The target was phospholipase A2 inhibitor clone 10 from Bothrops moojeni.

Target sequence: HEEDPDGKVLNSLIDTLMHLQKLYANLKYSFLTVHRARSFGSGSERLYVTNKEIKNFEALRQICEQAEGHIPSPQLENQNKAFANVLERHGKEAYLVVGDSANFTNWAAGEPNKAAGTCVKADTHGSWHSASCDDNLLVVCEFYFIL

Starting minibinder sequence: SMTLFERSEKFKADMDAAFSKPNVPEEEFKKLDKELEEITENASSDDLKFFAALLKIELIILKLKNKLKKIKRFANGESN

Co-folded model of the target and the binder:
């Protein structure tokens, strides 16, 4: 009934490794489930996720904040493509914010046109347009992985 | 006082308990980070250093799983 100290350490290591395998499998399953729901785009360590609601900019800001995410702010081409993939799958436009220091932009021809509004939206191809902040658009939030 | 092995086993139990929660508060992650840092700093044998490294990987997985649980609930229209 009494195990020596080396035996206890070995058993703990084996148990921990088996637990890690199970945790990793569960993590992969959770990721694939979100991906298969077509609510999900991934680019350069950012995830773009919709809850399928249609809301204005202020509601979007609150929804993303409550979900511990952010309003989309693609700063790289592959991030913008991941964002656009969500929009294409849902056939709807969504708000974004232009980053202060971002070198990447993807304005459509003739944009930005500030007469159309002070907010920014992306169309289903990932092109950016000035927009009214009062339009009801697909809610999409941006999330980082913490690694 | 607890041995380093016993602290490591308690830490593992604390992580396992956190995995059962639908949402792990940020303060709990701060406590877990601090305890693991102390375990790592005091691990004098290769076996204990390896155990601490495995616990660090497990904590990273916990943090990722917690984030993904929140994102999954958001995607399904559920409240966090």
């Amino acid at each position: 009934h009494e195990e020596d100290p080396d035996g206890k350490v070995l058993n703990s290591l084996i148990d921990t490794l088996m637990h890690l395998q199970k945790l990793y499998a569960n993590l992969k399953y959770s990721f694939l489930t979100v991906h298969r729901a077509r609510s999900f785009g991934s680019g350069s360590e950012r995830l773009y996720v919709t809850n399928k609601e249609i809301k204005n900019f202020e509601a979007l800001r609150q929804i993303c904040e409550q979900a511990e995410g952010h309003i989309p702010s693609p700063q790289l081409e592959n991030q913008n493509k991941a964002f656009a993939n969500v929009l294409e799958r849902h056939g709807k436009e969504a708000y974004l914010v232009v980053g202060d220091s971002a070198n990447f932009t993807n304005w459509a021809a003739g944009e930005p046109n500030k007469a159309a509004g002070t907010c920014v939206k992306a169309d289903t191809h990932g092109s950016w347009h000035s927009a009214s902040c009062d339009d009801n658009l697909l809610v999409v939030c941006e999330f980082y992985f913490i690694l | 006082s607890m041995t380093l092995f016993e602290r490591s086993e308690k830490f593992k139990a604390d992580m396992d308990a956190a995995f059962s929660k639908p949402n792990v508060p940020e303060e709990e992650f701060k406590k877990l980070d601090k305890e693991l840092e102390e375990i790592t700093e005091n691990a004098s044998s290769d076996d204990l250093k390896f155990f601490a490294a495995l616990l660090k990987i497990e904590l990273i997985i916990l943090k990722l799983k917690n984030k993904l649980k929140k994102i999954k609930r958001f995607a399904n229209g559920e409240s966090n």

All structures and effects on binding described here came from computational prediction, and none was measured in a laboratory.

Step 1 made the replacements D16Y+F50K+L64K in the binder, with no predicted improvement. They removed an acid from helix 1 and put two positive charges in place of hydrophobic side chains on helix 3. Neither this variant nor the starting sequence could be placed reliably on the target, so the start remained the working design.

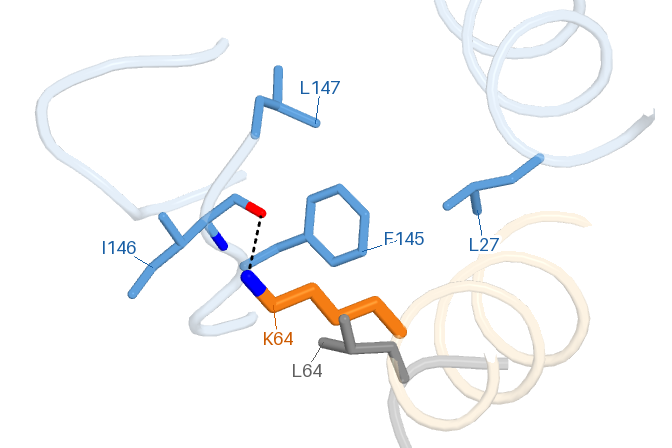
Binder replacement L64K, with the old side chain gray, the new one orange, and target residues L27, F145, I146 and L147 blue. The close-ups each come from a single predicted structure, whose polar contacts are dashed; the text goes by what most predictions agree on, which may be fewer bonds.

Step 2, L54W+L64V+L68M, was computed to fare just as poorly as the start. These replacements reshaped three side chains on helix 3 while keeping them hydrophobic, and the binding mode stayed uncertain.

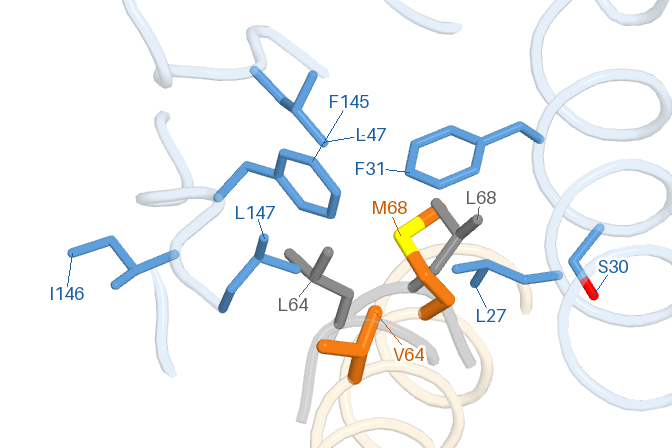
L64V+L68M with target residues including L27, S30, F31 and F145.

In step 3, D47I+F51T+F74L brought no predicted gain either. Helix 3 gave up an acid and two aromatic rings, and still no credible complex emerged.

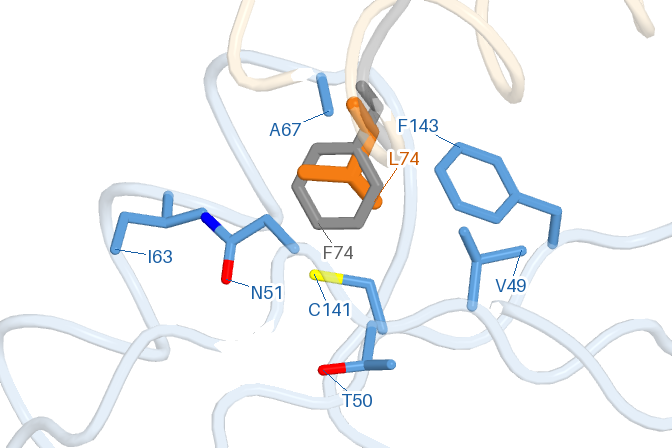
F74L with target residues including V49, I63, A67 and F143.

Step 4 tried D16Q+K67V+K70H, and the prediction was as poor as before. Removing charges from helices 1 and 3 did not define an interface, so the starting sequence was again retained.

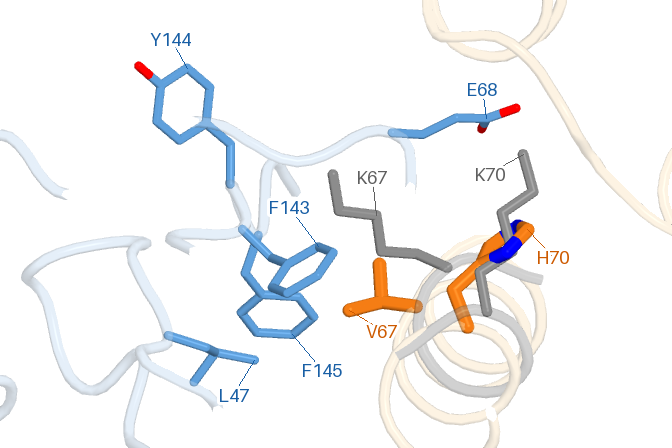
K67V+K70H with target L47, E68, F143, Y144 and F145.

Step 5, K65S, was predicted to be advantageous and became the working design. The binder now had a defined position on the target, although S65, on helix 3, made no consistent contact with it. Losing a long, positively charged side chain may have let the helix settle, but the contacts did not explain the gain.

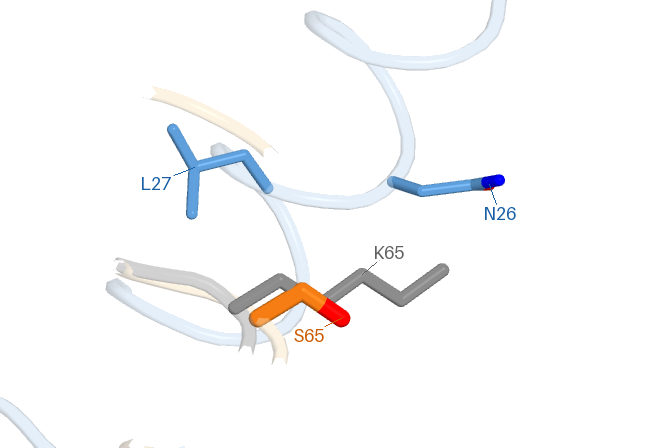
K65S with target N26 and L27.

Step 6, K12Y+L64A+F74S, was computed to be unfavorable. Binder K12, on helix 1, had hydrogen-bonded to target S12 and T16. On helix 3, L64 had rested against target L27, F145 and L147, while F74 had sat in a largely hydrophobic pocket that included target V49, I63, A67 and F143. The variant no longer docked reliably. Shrinking two hydrophobic side chains was a plausible cause, but no single replacement could be blamed.

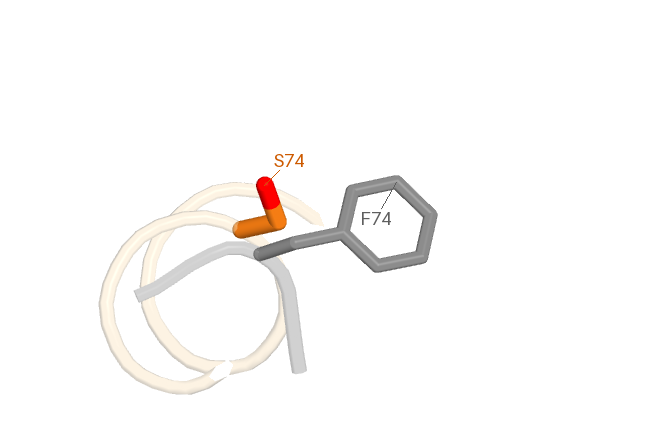
F74S, with the old binder laid onto the new pose and no target residue near enough to draw.

Step 7, I61L, gave a probable predicted loss and was set aside. Binder I61, midway along helix 3, had touched target L23, whereas with leucine the whole placement became uncertain. The two side chains differ in branching but not in size, so shape may have mattered.

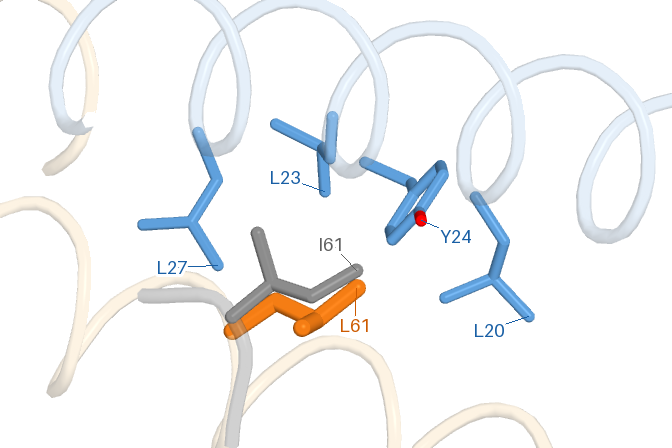
I61L with target L20, L23, Y24 and L27.

In step 8, F5L+F51A+E58Q was predicted to be tolerated, with too little change to be adopted. The smaller side chains at binder positions 5 and 51 still reached target K8 and L13, respectively. On helix 3, Q58 kept the hydrogen bond that glutamate had made to target H19. Neither aromatic ring seemed essential in this setting.

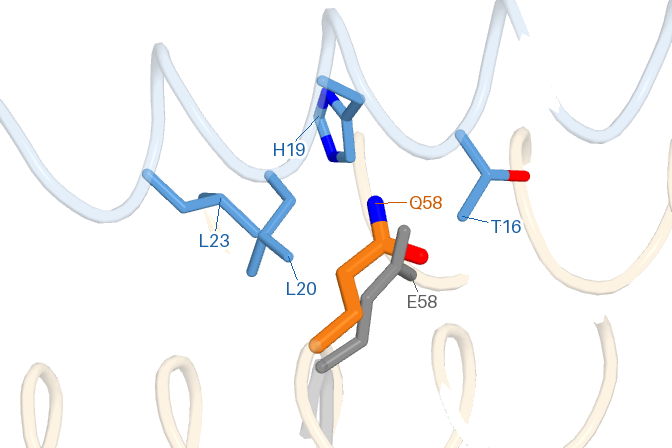
E58Q with target T16, H19, L20 and L23.

Step 9, N23E+F51E+L64K, produced a large predicted gain, and all three replacements joined K65S in the working design. Binder F51 had only leaned on target L13. E51 kept that contact and added hydrogen bonds to target S12 and T16, whose hydroxyl groups are good partners for a carboxylate. Binder K64 still lay against target L27 and F145, and it exchanged the contact with L147 for a hydrogen bond to the backbone of I146. Binder position 23, in a loop, had no lasting contact before or after.

Glutamate and lysine both offer a nonpolar stem and a polar tip, which probably suited these mixed surfaces. The credit could not be divided, however, and L64K had not rescued the different combination in step 1.

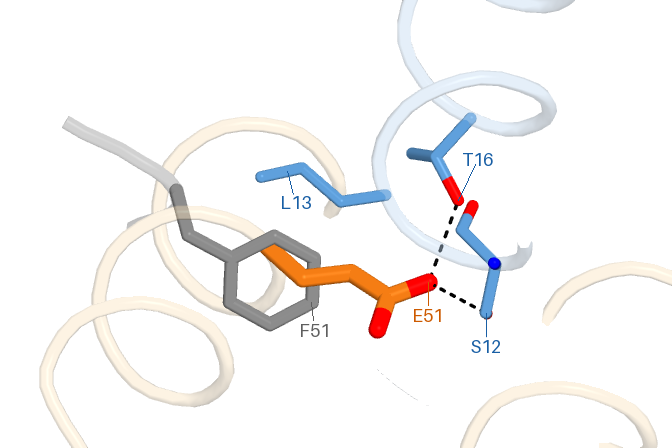
F51E with target S12, L13 and T16.

With D47L, step 10 was predicted to bind better, and the replacement was carried forward. Near the start of helix 3, the aspartate had placed its negative charge close to target D4. Leucine instead made a hydrophobic contact with target V9. Trading repulsion for nonpolar contact probably explained the gain, even though binder E9 now approached the like charge of target D15.

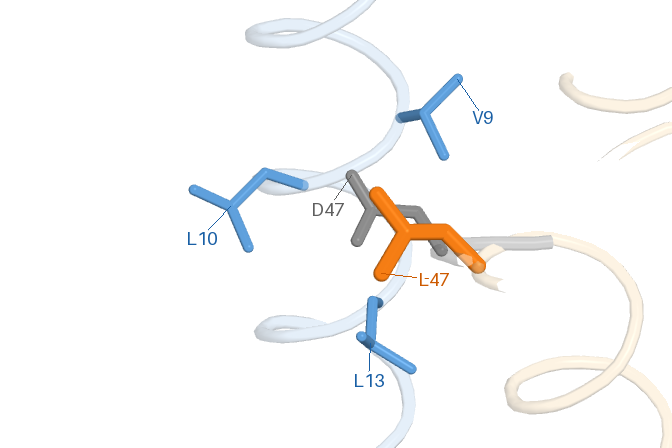
D47L with target V9, L10 and L13.

Step 11, L55N, was predicted to be severely damaging. The leucine on helix 3 had pressed against target T16, which asparagine scarcely reached, and binder K12 also lost its hydrogen bond to that threonine. Threonine carries a methyl group as well as a hydroxyl, so it apparently needed a nonpolar neighbor alongside its polar partners.

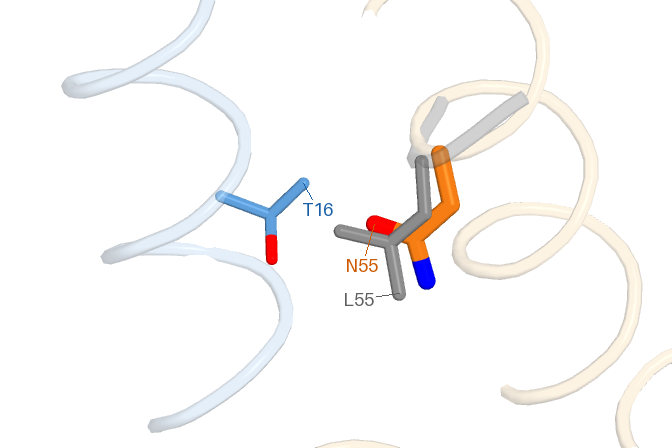
L55N with target T16.

Step 12 combined E51G+L54W+K67F and gave a large predicted loss. Glycine, which also tends to destabilize helices, gave up the hydrogen bonds to target S12 and T16. Binder W54 added target L13 to the leucine's contacts with T16 and L17. Binder F67 traded a hydrogen bond to the backbone of target Y144 for contacts with target L47 and F143 through F145. The added aromatic surface evidently did not offset the costs, though no replacement was isolated.

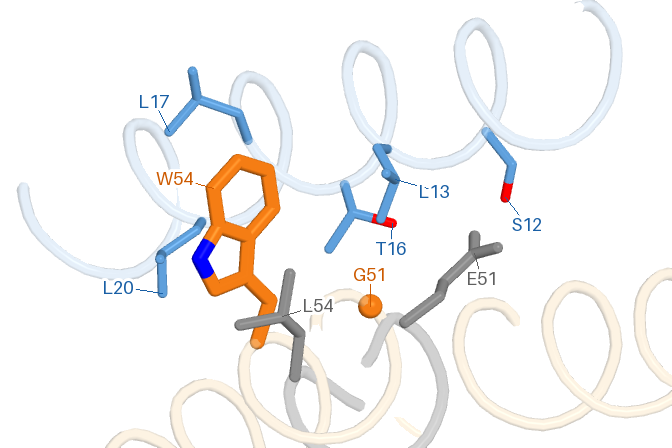
E51G+L54W with target S12, L13, T16, L17 and L20.

In step 13, E51L+L54W+I71D was computed to be strongly unfavorable, and no trustworthy binding mode remained. Leucine could not supply the hydrogen bonds of binder E51, and aspartate put a charge where binder I71 had nestled among target F40, V49 and F143. Steps 12 and 13 both removed E51 and introduced W54, so those two effects could not be separated.

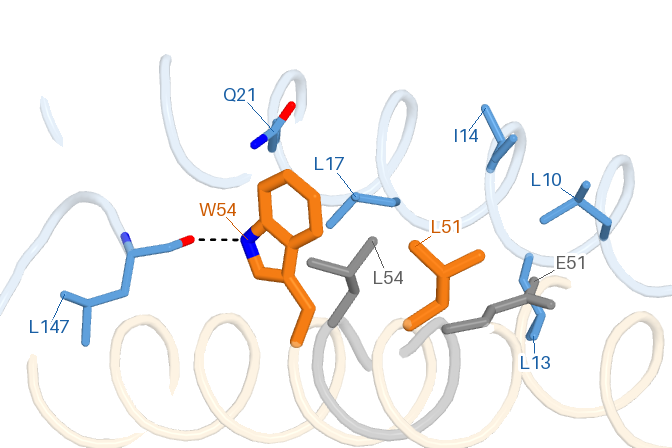
E51L+L54W, with the old binder laid onto the new pose and target residues including L13, I14 and L17.

Step 14, L54I, was predicted to bind worse. Isoleucine kept the contacts with target T16 and L17 and even added L20, while distant binder K72 lost its hydrogen bond to target T33. The local contacts did not account for the loss, although isoleucine's branch next to the backbone may have fitted this part of the helix less well.

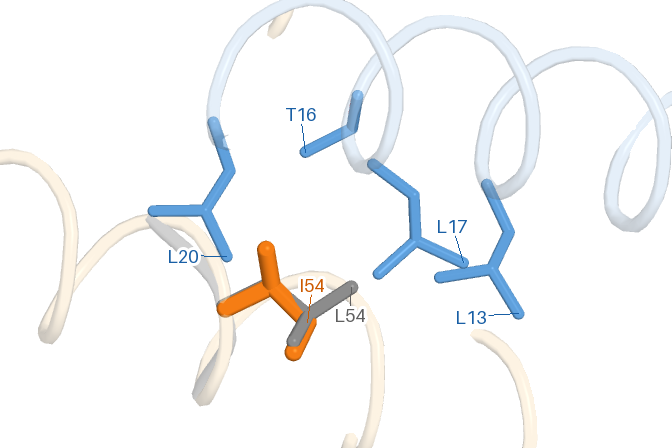
L54I with target L13, T16, L17 and L20.

Step 15 made I61M, and the result was a predicted loss. Isoleucine had spanned target L23, Y24 and L27, whereas methionine touched L20 and Y24. Binder K72 also lost its hydrogen bonds to target S30 and T33. The flexible, unbranched side chain seemed to cover this hydrophobic patch less well.

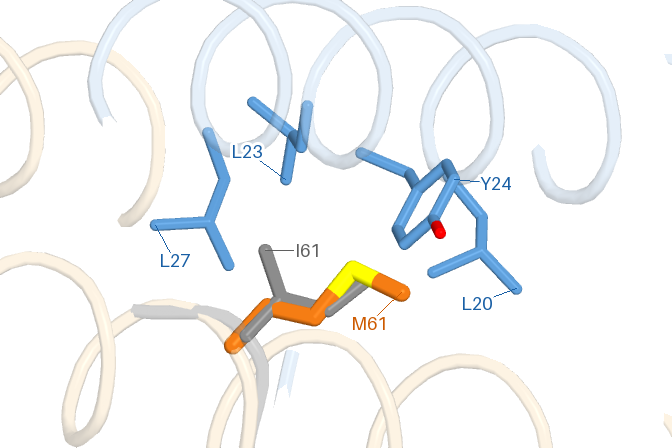
I61M with target L20, L23, Y24 and L27.

Step 16 tested E58Q alone, and it was computed to be unfavorable. Binder E58 had hydrogen-bonded to target H19 and the backbone of L20. Glutamine stayed against target L20 and L23 but bonded to the backbone of T16 instead. In step 8, where the same replacement was part of a tolerated set, the bond to H19 had survived, which suggested that this interaction mattered more than the charge itself.

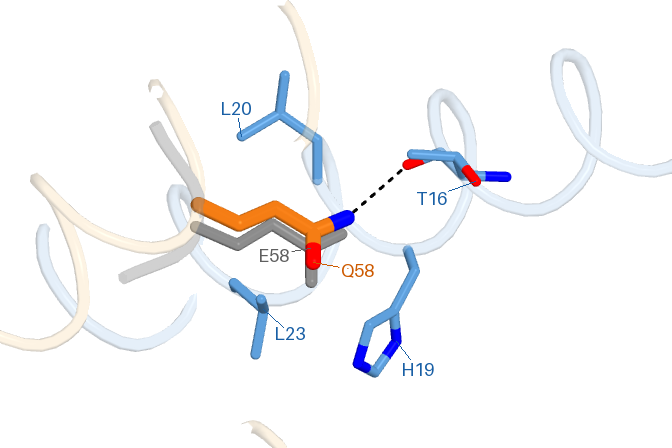
E58Q with target T16, H19, L20 and L23.

In step 17, I61F was predicted to be tolerated, and the working design kept its isoleucine. The ring preserved the contacts with target L23, Y24 and L27 and added L20. Together with the methionine result, this suggested that covering L23 and L27 mattered more than size or branching, though leucine's probable loss in step 7 stayed unexplained.

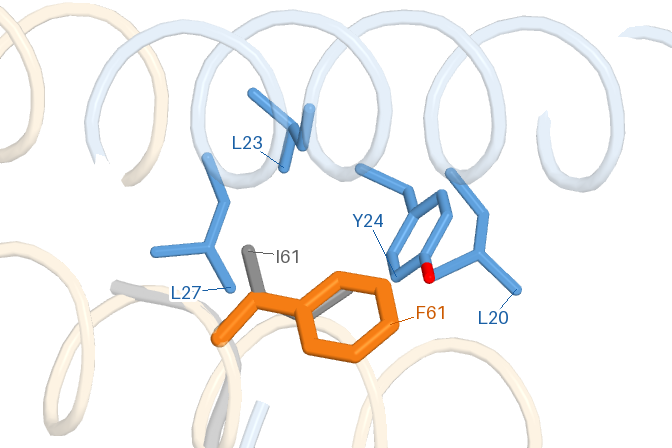
I61F with target L20, L23, Y24 and L27.

Step 18, A75V, was computed to be about neutral and was not kept. Near the end of helix 3, alanine and valine both rested on target F40, so the two extra methyl groups found no new partner.

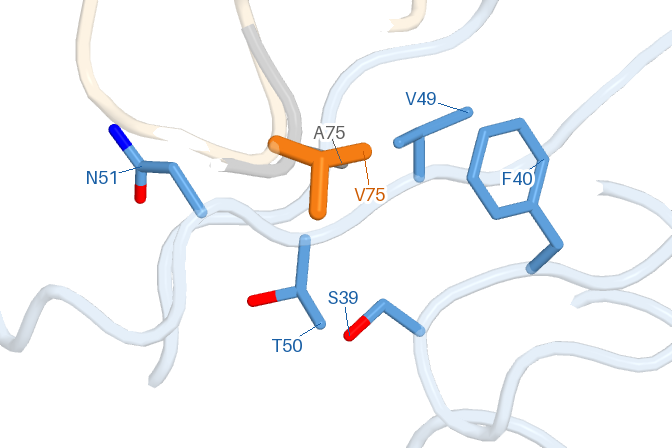
A75V with target S39, F40, V49, T50 and N51.

Step 19, F50V, left predicted binding about the same and was not adopted. Valine touched target L13 from helix 3 as phenylalanine had, which suggested that a modest hydrophobic side chain was enough there.

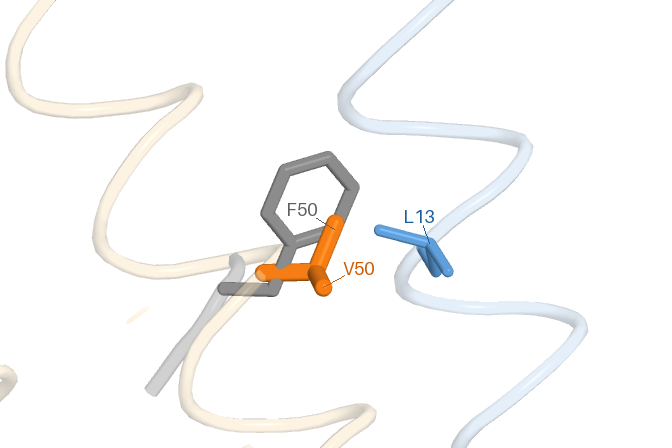
F50V with target L13.

The best design overall was the working design from step 10. It carried N23E+D47L+F51E+L64K+K65S, had a confidently modelled interface, and was predicted to bind far better than the start.

Final sequence: SMTLFERSEKFKADMDAAFSKPEVPEEEFKKLDKELEEITENASSDLLKFEAALLKIELIILKKSNKLKKIKRFANGESN

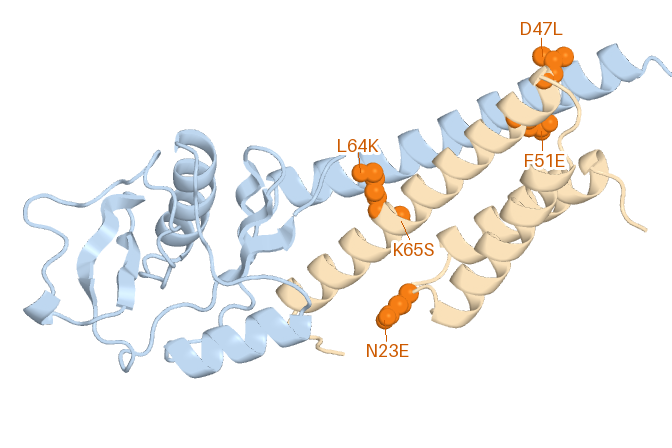
The whole final complex, with the target pale blue, the binder pale orange, and side chains that differ from the start as orange spheres.

The predictions favored a binder that laid a long hydrophobic stripe of helix 3 along the target's helix. Binder L47 met target V9, binder L54 and L55 covered target T16, and binder I61 spanned target L23, Y24 and L27. Single replacements supported leucine at positions 47, 54 and 55, and isoleucine or phenylalanine at 61. Binder L68, I71 and F74 extended the stripe toward the target's strands around F40, V49 and F143, although none was tested alone.

The favored design also placed polar groups where they had partners: binder E51 with target S12 and T16, binder E58 with target H19, and binder K64 with the backbone of target I146. From helix 1, K12 bonded to target T16, and D16 formed a salt bridge with target K22. Of these, only E58 was probed alone. Serine was preferred to lysine at binder position 65, while positions 50 and 75 both accepted valine.

The predictions argued against an acid near target D4, a short polar side chain at binder position 55, isoleucine at 54 and methionine at 61. Less directly, they also argued against removing binder E51, I71 or F74. A side chain that touched more of the target was not enough for a predicted gain, and the favored ones appeared to match both the shape and the polarity of the surface they faced.